Researcher: The target is ferroxidase from Cryptococcus: MLAAKNCLNKSLRALRPLTERSASPVIARSARASPLLRSRATSARTPPTSTLSHDEYEHVSERDMETLNESLEIFCEDFGNGNWEIEYSSGVLNLTLPPYGTYVLNKQPPNLQIWMSSPVSGPSRFEYINGSWVHHRKEGVKLGELLSGELKEILEKSGNEAAAGVWDGVGLP

The starting nanobody, numbered sequentially along its chain, is: QLQLVESGGGLVQAGGSMRLSCAASRNTDDFIVGWHRQAPGKQRELVAKIFRKTPAHADSVKGRFTISRDNTKNTVYLQMNSLKVEDTAVYYCAAFDQGIDREYWGQGTQVTVSS

Modeller: All structures and effects on binding here are predictions, not measurements.

Researcher: What does the first trial, K49->F in the binder's CDR2, do?

Modeller: It is expected to hurt. In the parent, the best design so far, K49 rests against the target's V166. Phenylalanine might seem a natural partner for valine, but the variant has no reliable pose, so its contacts cannot explain the result. K49 stays.

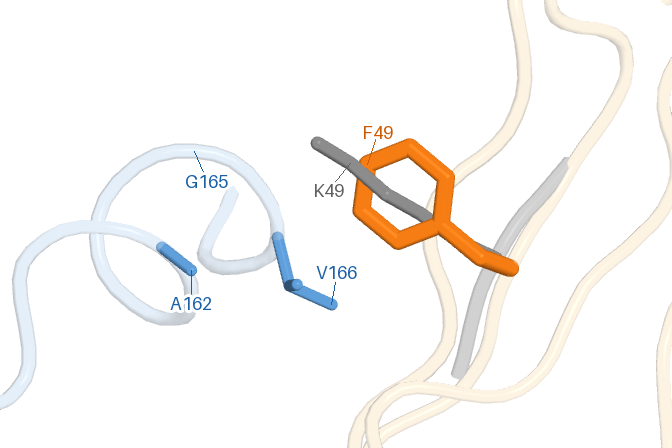
K49->F on the parent's pose, with the old side chain gray, the new one orange, and target residues A162, G165 and V166 blue. Each close-up shows one of several predicted models, with close polar atoms joined by dashes; the text goes by what most predictions agree on, which may be fewer bonds.

Researcher: What about R52->N, also in CDR2?

Modeller: That is computed to be strongly unfavorable. The binder's R52 lies against target D78 and hydrogen-bonds to its backbone. Asparagine can donate hydrogen bonds too, but may be too short to reach. Where the variant sits is uncertain, and the parent is kept.

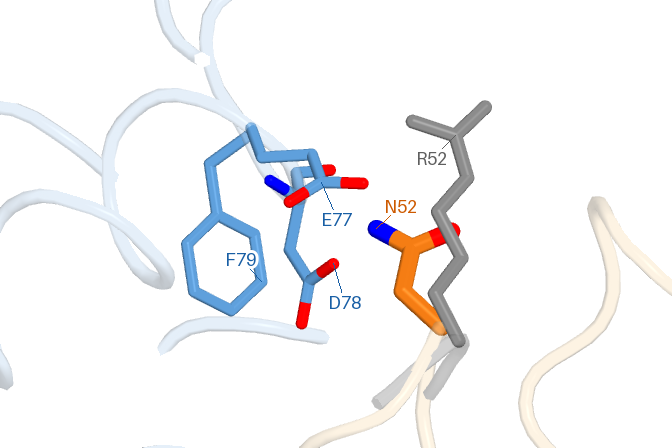
R52->N on the parent's pose, beside target E77, D78 and F79.

Researcher: And its neighbour, F51->M?

Modeller: It underperforms in silico by a wide margin and is dropped. The binder's F51 sits on a hydrophobic patch formed by target F79, A163 and V166. No dependable pose emerges with methionine. It is also nonpolar, but a flexible chain may cover this patch less well than a flat ring.

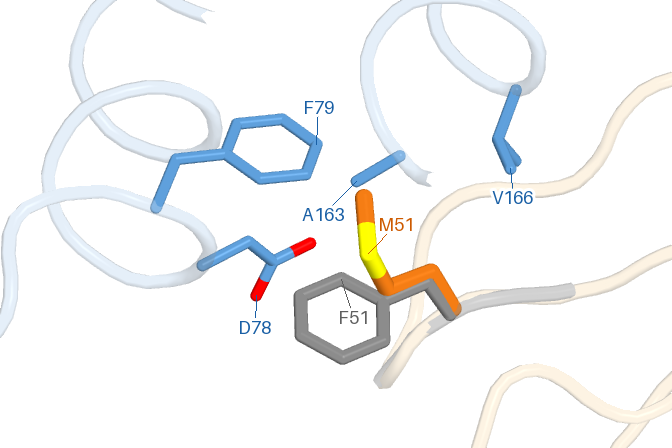
F51->M on the parent's pose, with target D78, F79, A163 and V166.

Researcher: How does R52->K fare?

Modeller: It is expected to reduce affinity sharply, so arginine stays. Lysine keeps the positive charge, which suggests that charge alone is insufficient. The variant cannot be placed with confidence, but a single amine may be a poor substitute for arginine's broad guanidinium group against target D78.

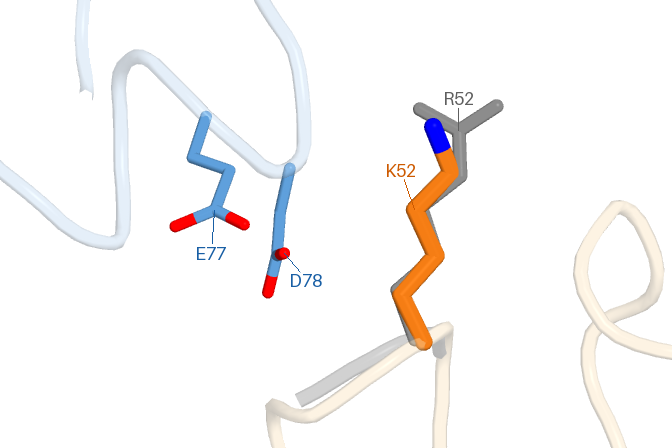
R52->K on the parent's pose, near target E77 and D78.

Researcher: And R52->Y?

Modeller: This change is expected to hurt greatly and is not kept. Tyrosine offers bulk and a hydroxyl, yet yields no trustworthy pose. Taken with asparagine and lysine, it suggests that the contact with target D78 depends on arginine's combination of reach, charge and hydrogen-bond geometry.

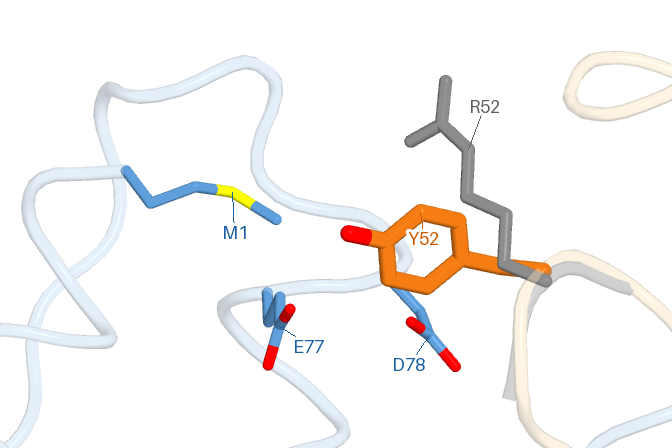
R52->Y on the parent's pose, with target M1, E77 and D78.

Researcher: What happens with F51->V?

Modeller: It is computed to be highly unfavorable, and F51 remains. Valine is short and branched, so it probably cannot span target F79, A163 and V166 as the ring does, though its placement is unresolved. As with methionine, being hydrophobic seems not to be enough.

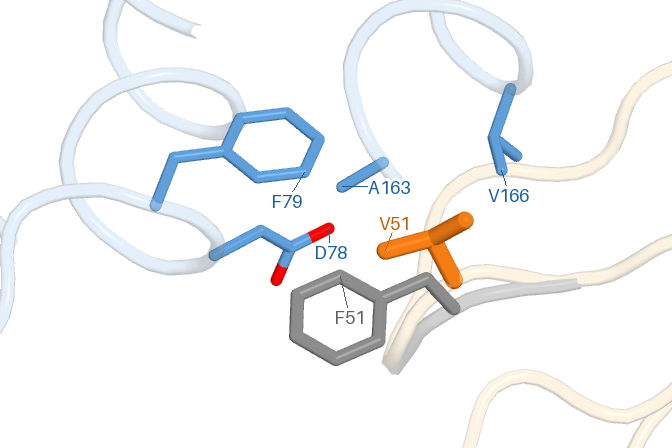
F51->V on the parent's pose, beside target D78, F79, A163 and V166.

Researcher: What does T54->Y do, further along CDR2?

Modeller: It underperforms badly in silico and is set aside. The binder's T54 hydrogen-bonds to target D78 through both backbone and side chain, while nestling against target F79, V166 and W167. Tyrosine may be too large for that niche, but there is no reliable pose to confirm it.

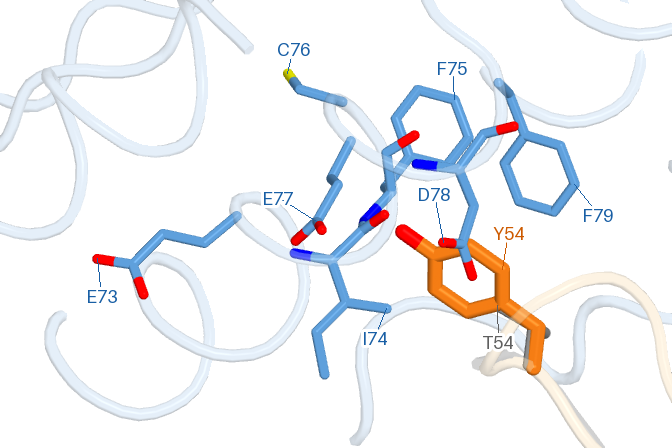
T54->Y on the parent's pose, with the target stretch from E73 to F79.

Researcher: How about A56->K, in the same loop?

Modeller: It is expected to enhance affinity. The binder's A56 touches target V166. Lysine keeps that contact and, in a shifted pose, adds a salt bridge to target D168. Its hydrocarbon stem plausibly suits the valine while its charged tip reaches an acid that alanine cannot engage. This variant becomes the parent.

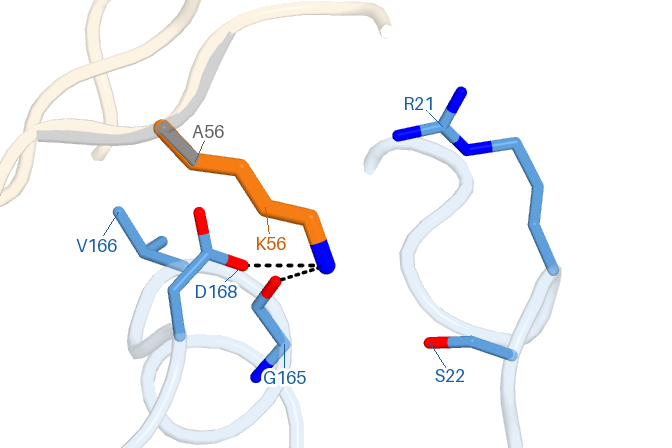
A56->K with the old binder laid onto the new pose, near target G165, V166 and D168.

Researcher: What does E103->D do in CDR3?

Modeller: It is computed to be about neutral. The binder's E103 has no steady target contact in the parent, and after a pose shift the shorter aspartate only grazes target R13. The charge is conserved, and little seems gained or lost. The parent keeps E103.

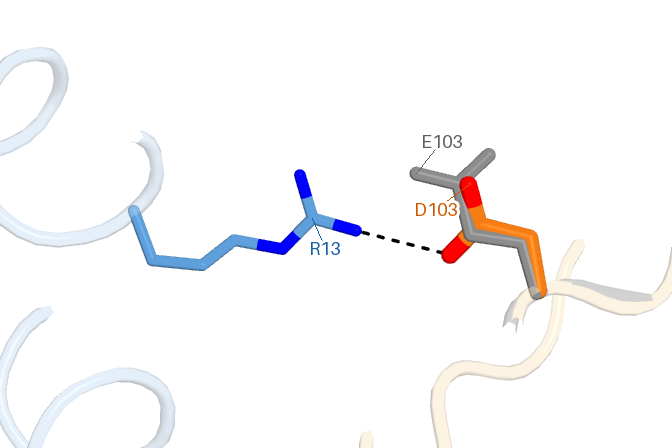
E103->D with the old binder laid onto the new pose, near target R13.

Researcher: And G99->Y, also in CDR3?

Modeller: It is expected to leave affinity much the same. The binder's G99 makes no consistent contact, and although the pose moves, tyrosine merely brushes target N160. A large ring probably adds little without a surface to settle on. The change is not carried forward.

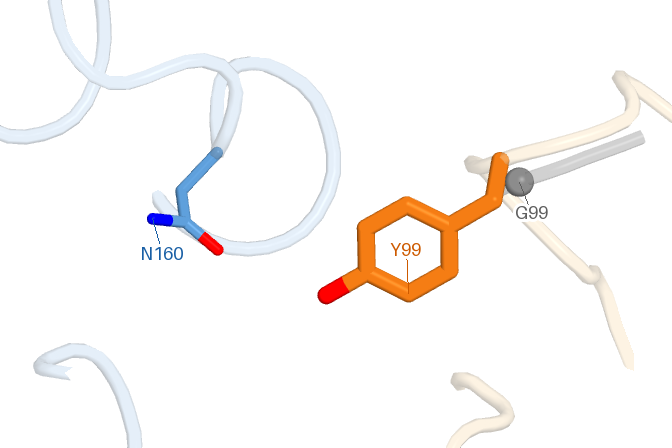
G99->Y with the old binder laid onto the new pose, beside target N160.

Researcher: Back in CDR2, what about T54->D?

Modeller: It is expected to reduce affinity severely, so T54 stays. The variant's pose is uncertain, but aspartate would bring a negative charge near target D78 and remove a methyl group suited to target F79, V166 and W167. Together with tyrosine, this points to a need for something small and uncharged.

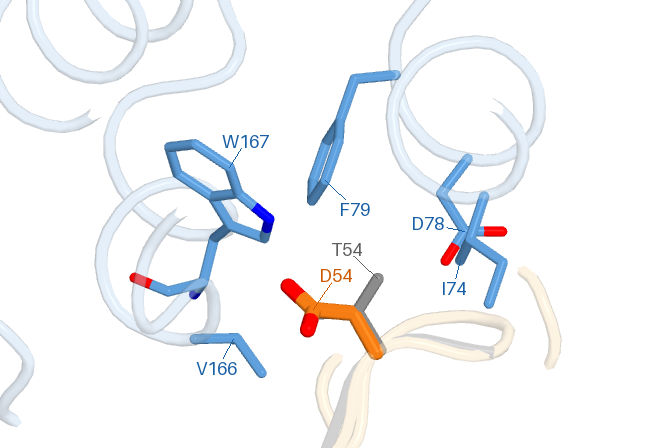
T54->D on the parent's pose, with target I74, D78, F79, V166 and W167.

Researcher: How does the adjacent change, P55->T, fare?

Modeller: It outperforms the parent in silico. Proline and threonine both only skim target V166, so direct contact does not explain it. The pose shifts, however, and the binder's K49 gains a hydrogen bond to the backbone of target G165. Removing proline's constraint may let the loop settle differently. The new parent carries both T55 and K56.

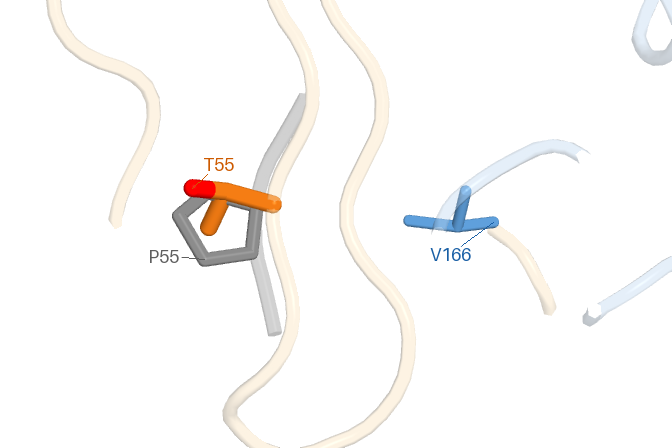
P55->T with the old binder laid onto the new pose, beside target V166.

Researcher: What does K49->H do?

Modeller: It is computed to be unfavorable, and lysine is retained. Histidine still meets target V166 but loses the hydrogen bond to target G165. In the altered pose it also contacts target L12 and L15, while binder I32 reaches that L12 and binder K56 hydrogen-bonds to the backbone of L15. These additions apparently do not compensate. Phenylalanine underperforms in a parent lacking the G165 bond, so lysine's flexibility or charge may matter as well.

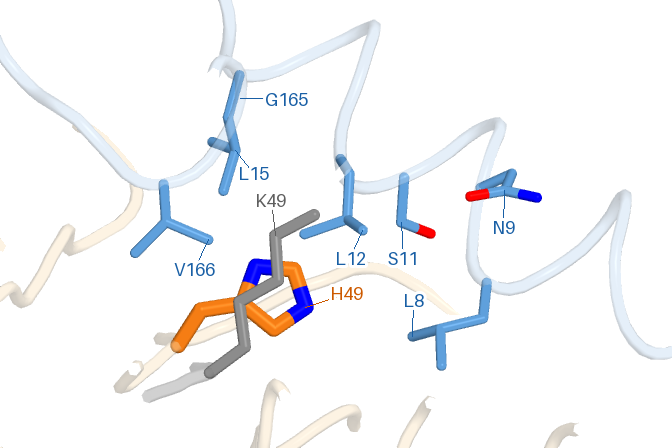
K49->H with target residues including L12, L15, G165 and V166.

Researcher: And K53->R, in CDR2?

Modeller: It performs about level with the parent in silico. Both residues form a salt bridge with target E77 and use their backbone to hydrogen-bond to target D78. As the pose adjusts, packing moves from target E77 to I74, seemingly an even trade. K53 stays.

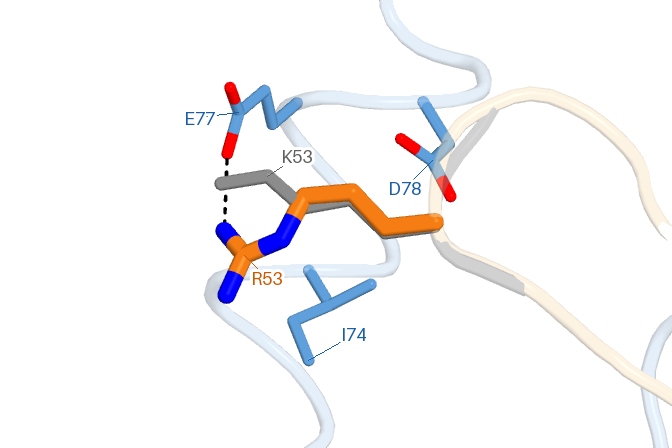
K53->R with the old binder laid onto the new pose, near target I74, E77 and D78.

Researcher: What happens with F51->Y?

Modeller: It is expected neither to help nor to hurt appreciably. Despite a shift in pose, tyrosine covers target F79, A163 and V166 as phenylalanine does. Set against methionine and valine, this suggests that the aromatic ring matters and the hydroxyl is merely tolerated. The parent is unchanged.

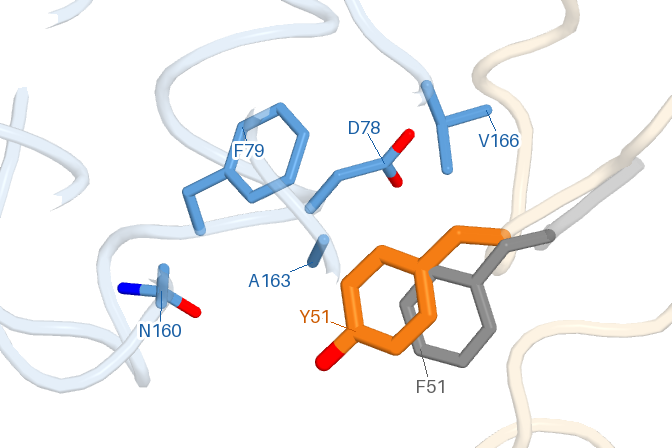
F51->Y with target D78, F79, N160, A163 and V166.

Researcher: Which design is best overall?

Modeller: The one carrying P55->T and A56->K. It far outperforms the start in silico, and its interface is predicted with moderate confidence. Its sequence is: QLQLVESGGGLVQAGGSMRLSCAASRNTDDFIVGWHRQAPGKQRELVAKIFRKTTKHADSVKGRFTISRDNTKNTVYLQMNSLKVEDTAVYYCAAFDQGIDREYWGQGTQVTVSS

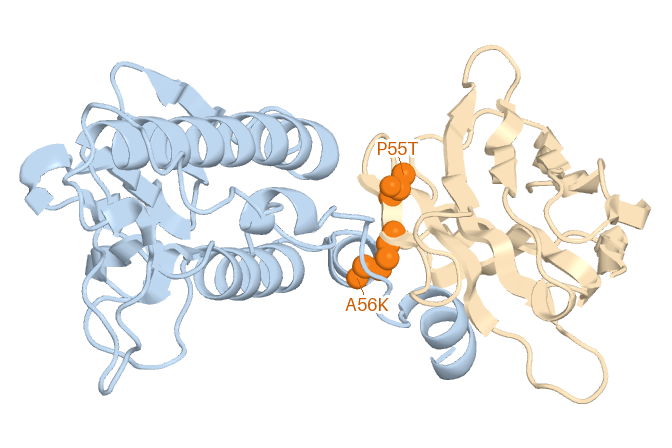
The whole final complex, with the target pale blue, the binder pale orange, and the side chains from P55->T and A56->K as orange spheres.

Researcher: What does this target want from a binder?

Modeller: The predictions favor a CDR2 that covers the target's hydrophobic patch of F79, A163 and V166 and brings basic side chains to the nearby acids. On the binder, that means an aromatic ring at 51, arginine at 52 for the backbone of target D78, and a small, neutral threonine at 54 that both hydrogen-bonds and packs. They also favor lysine at 49 for target G165 and V166, lysine or arginine at 53 for target E77, and lysine at 56 for target D168. Threonine is preferred to proline at 55, perhaps through loop shape.

Other binder residues support this core in the final model. I32 lies on target A162, A163 and V166, and framework K62 forms a salt bridge with target D168. In CDR3, F96 meets target A4, L8 and A162, and Q98 hydrogen-bonds to the backbone of target A162 and A163. Binder D101 touches target M1, and binder E103 touches target A4 and C7. Of these supporting positions, only 103 is varied, so their preferences remain largely open.

The predictions argue against rings at 49, nonaromatic replacements at 51, giving up arginine at 52, and bulk or negative charge at 54. They show little benefit from tyrosine at 99 or aspartate at 103, which scarcely reach the target.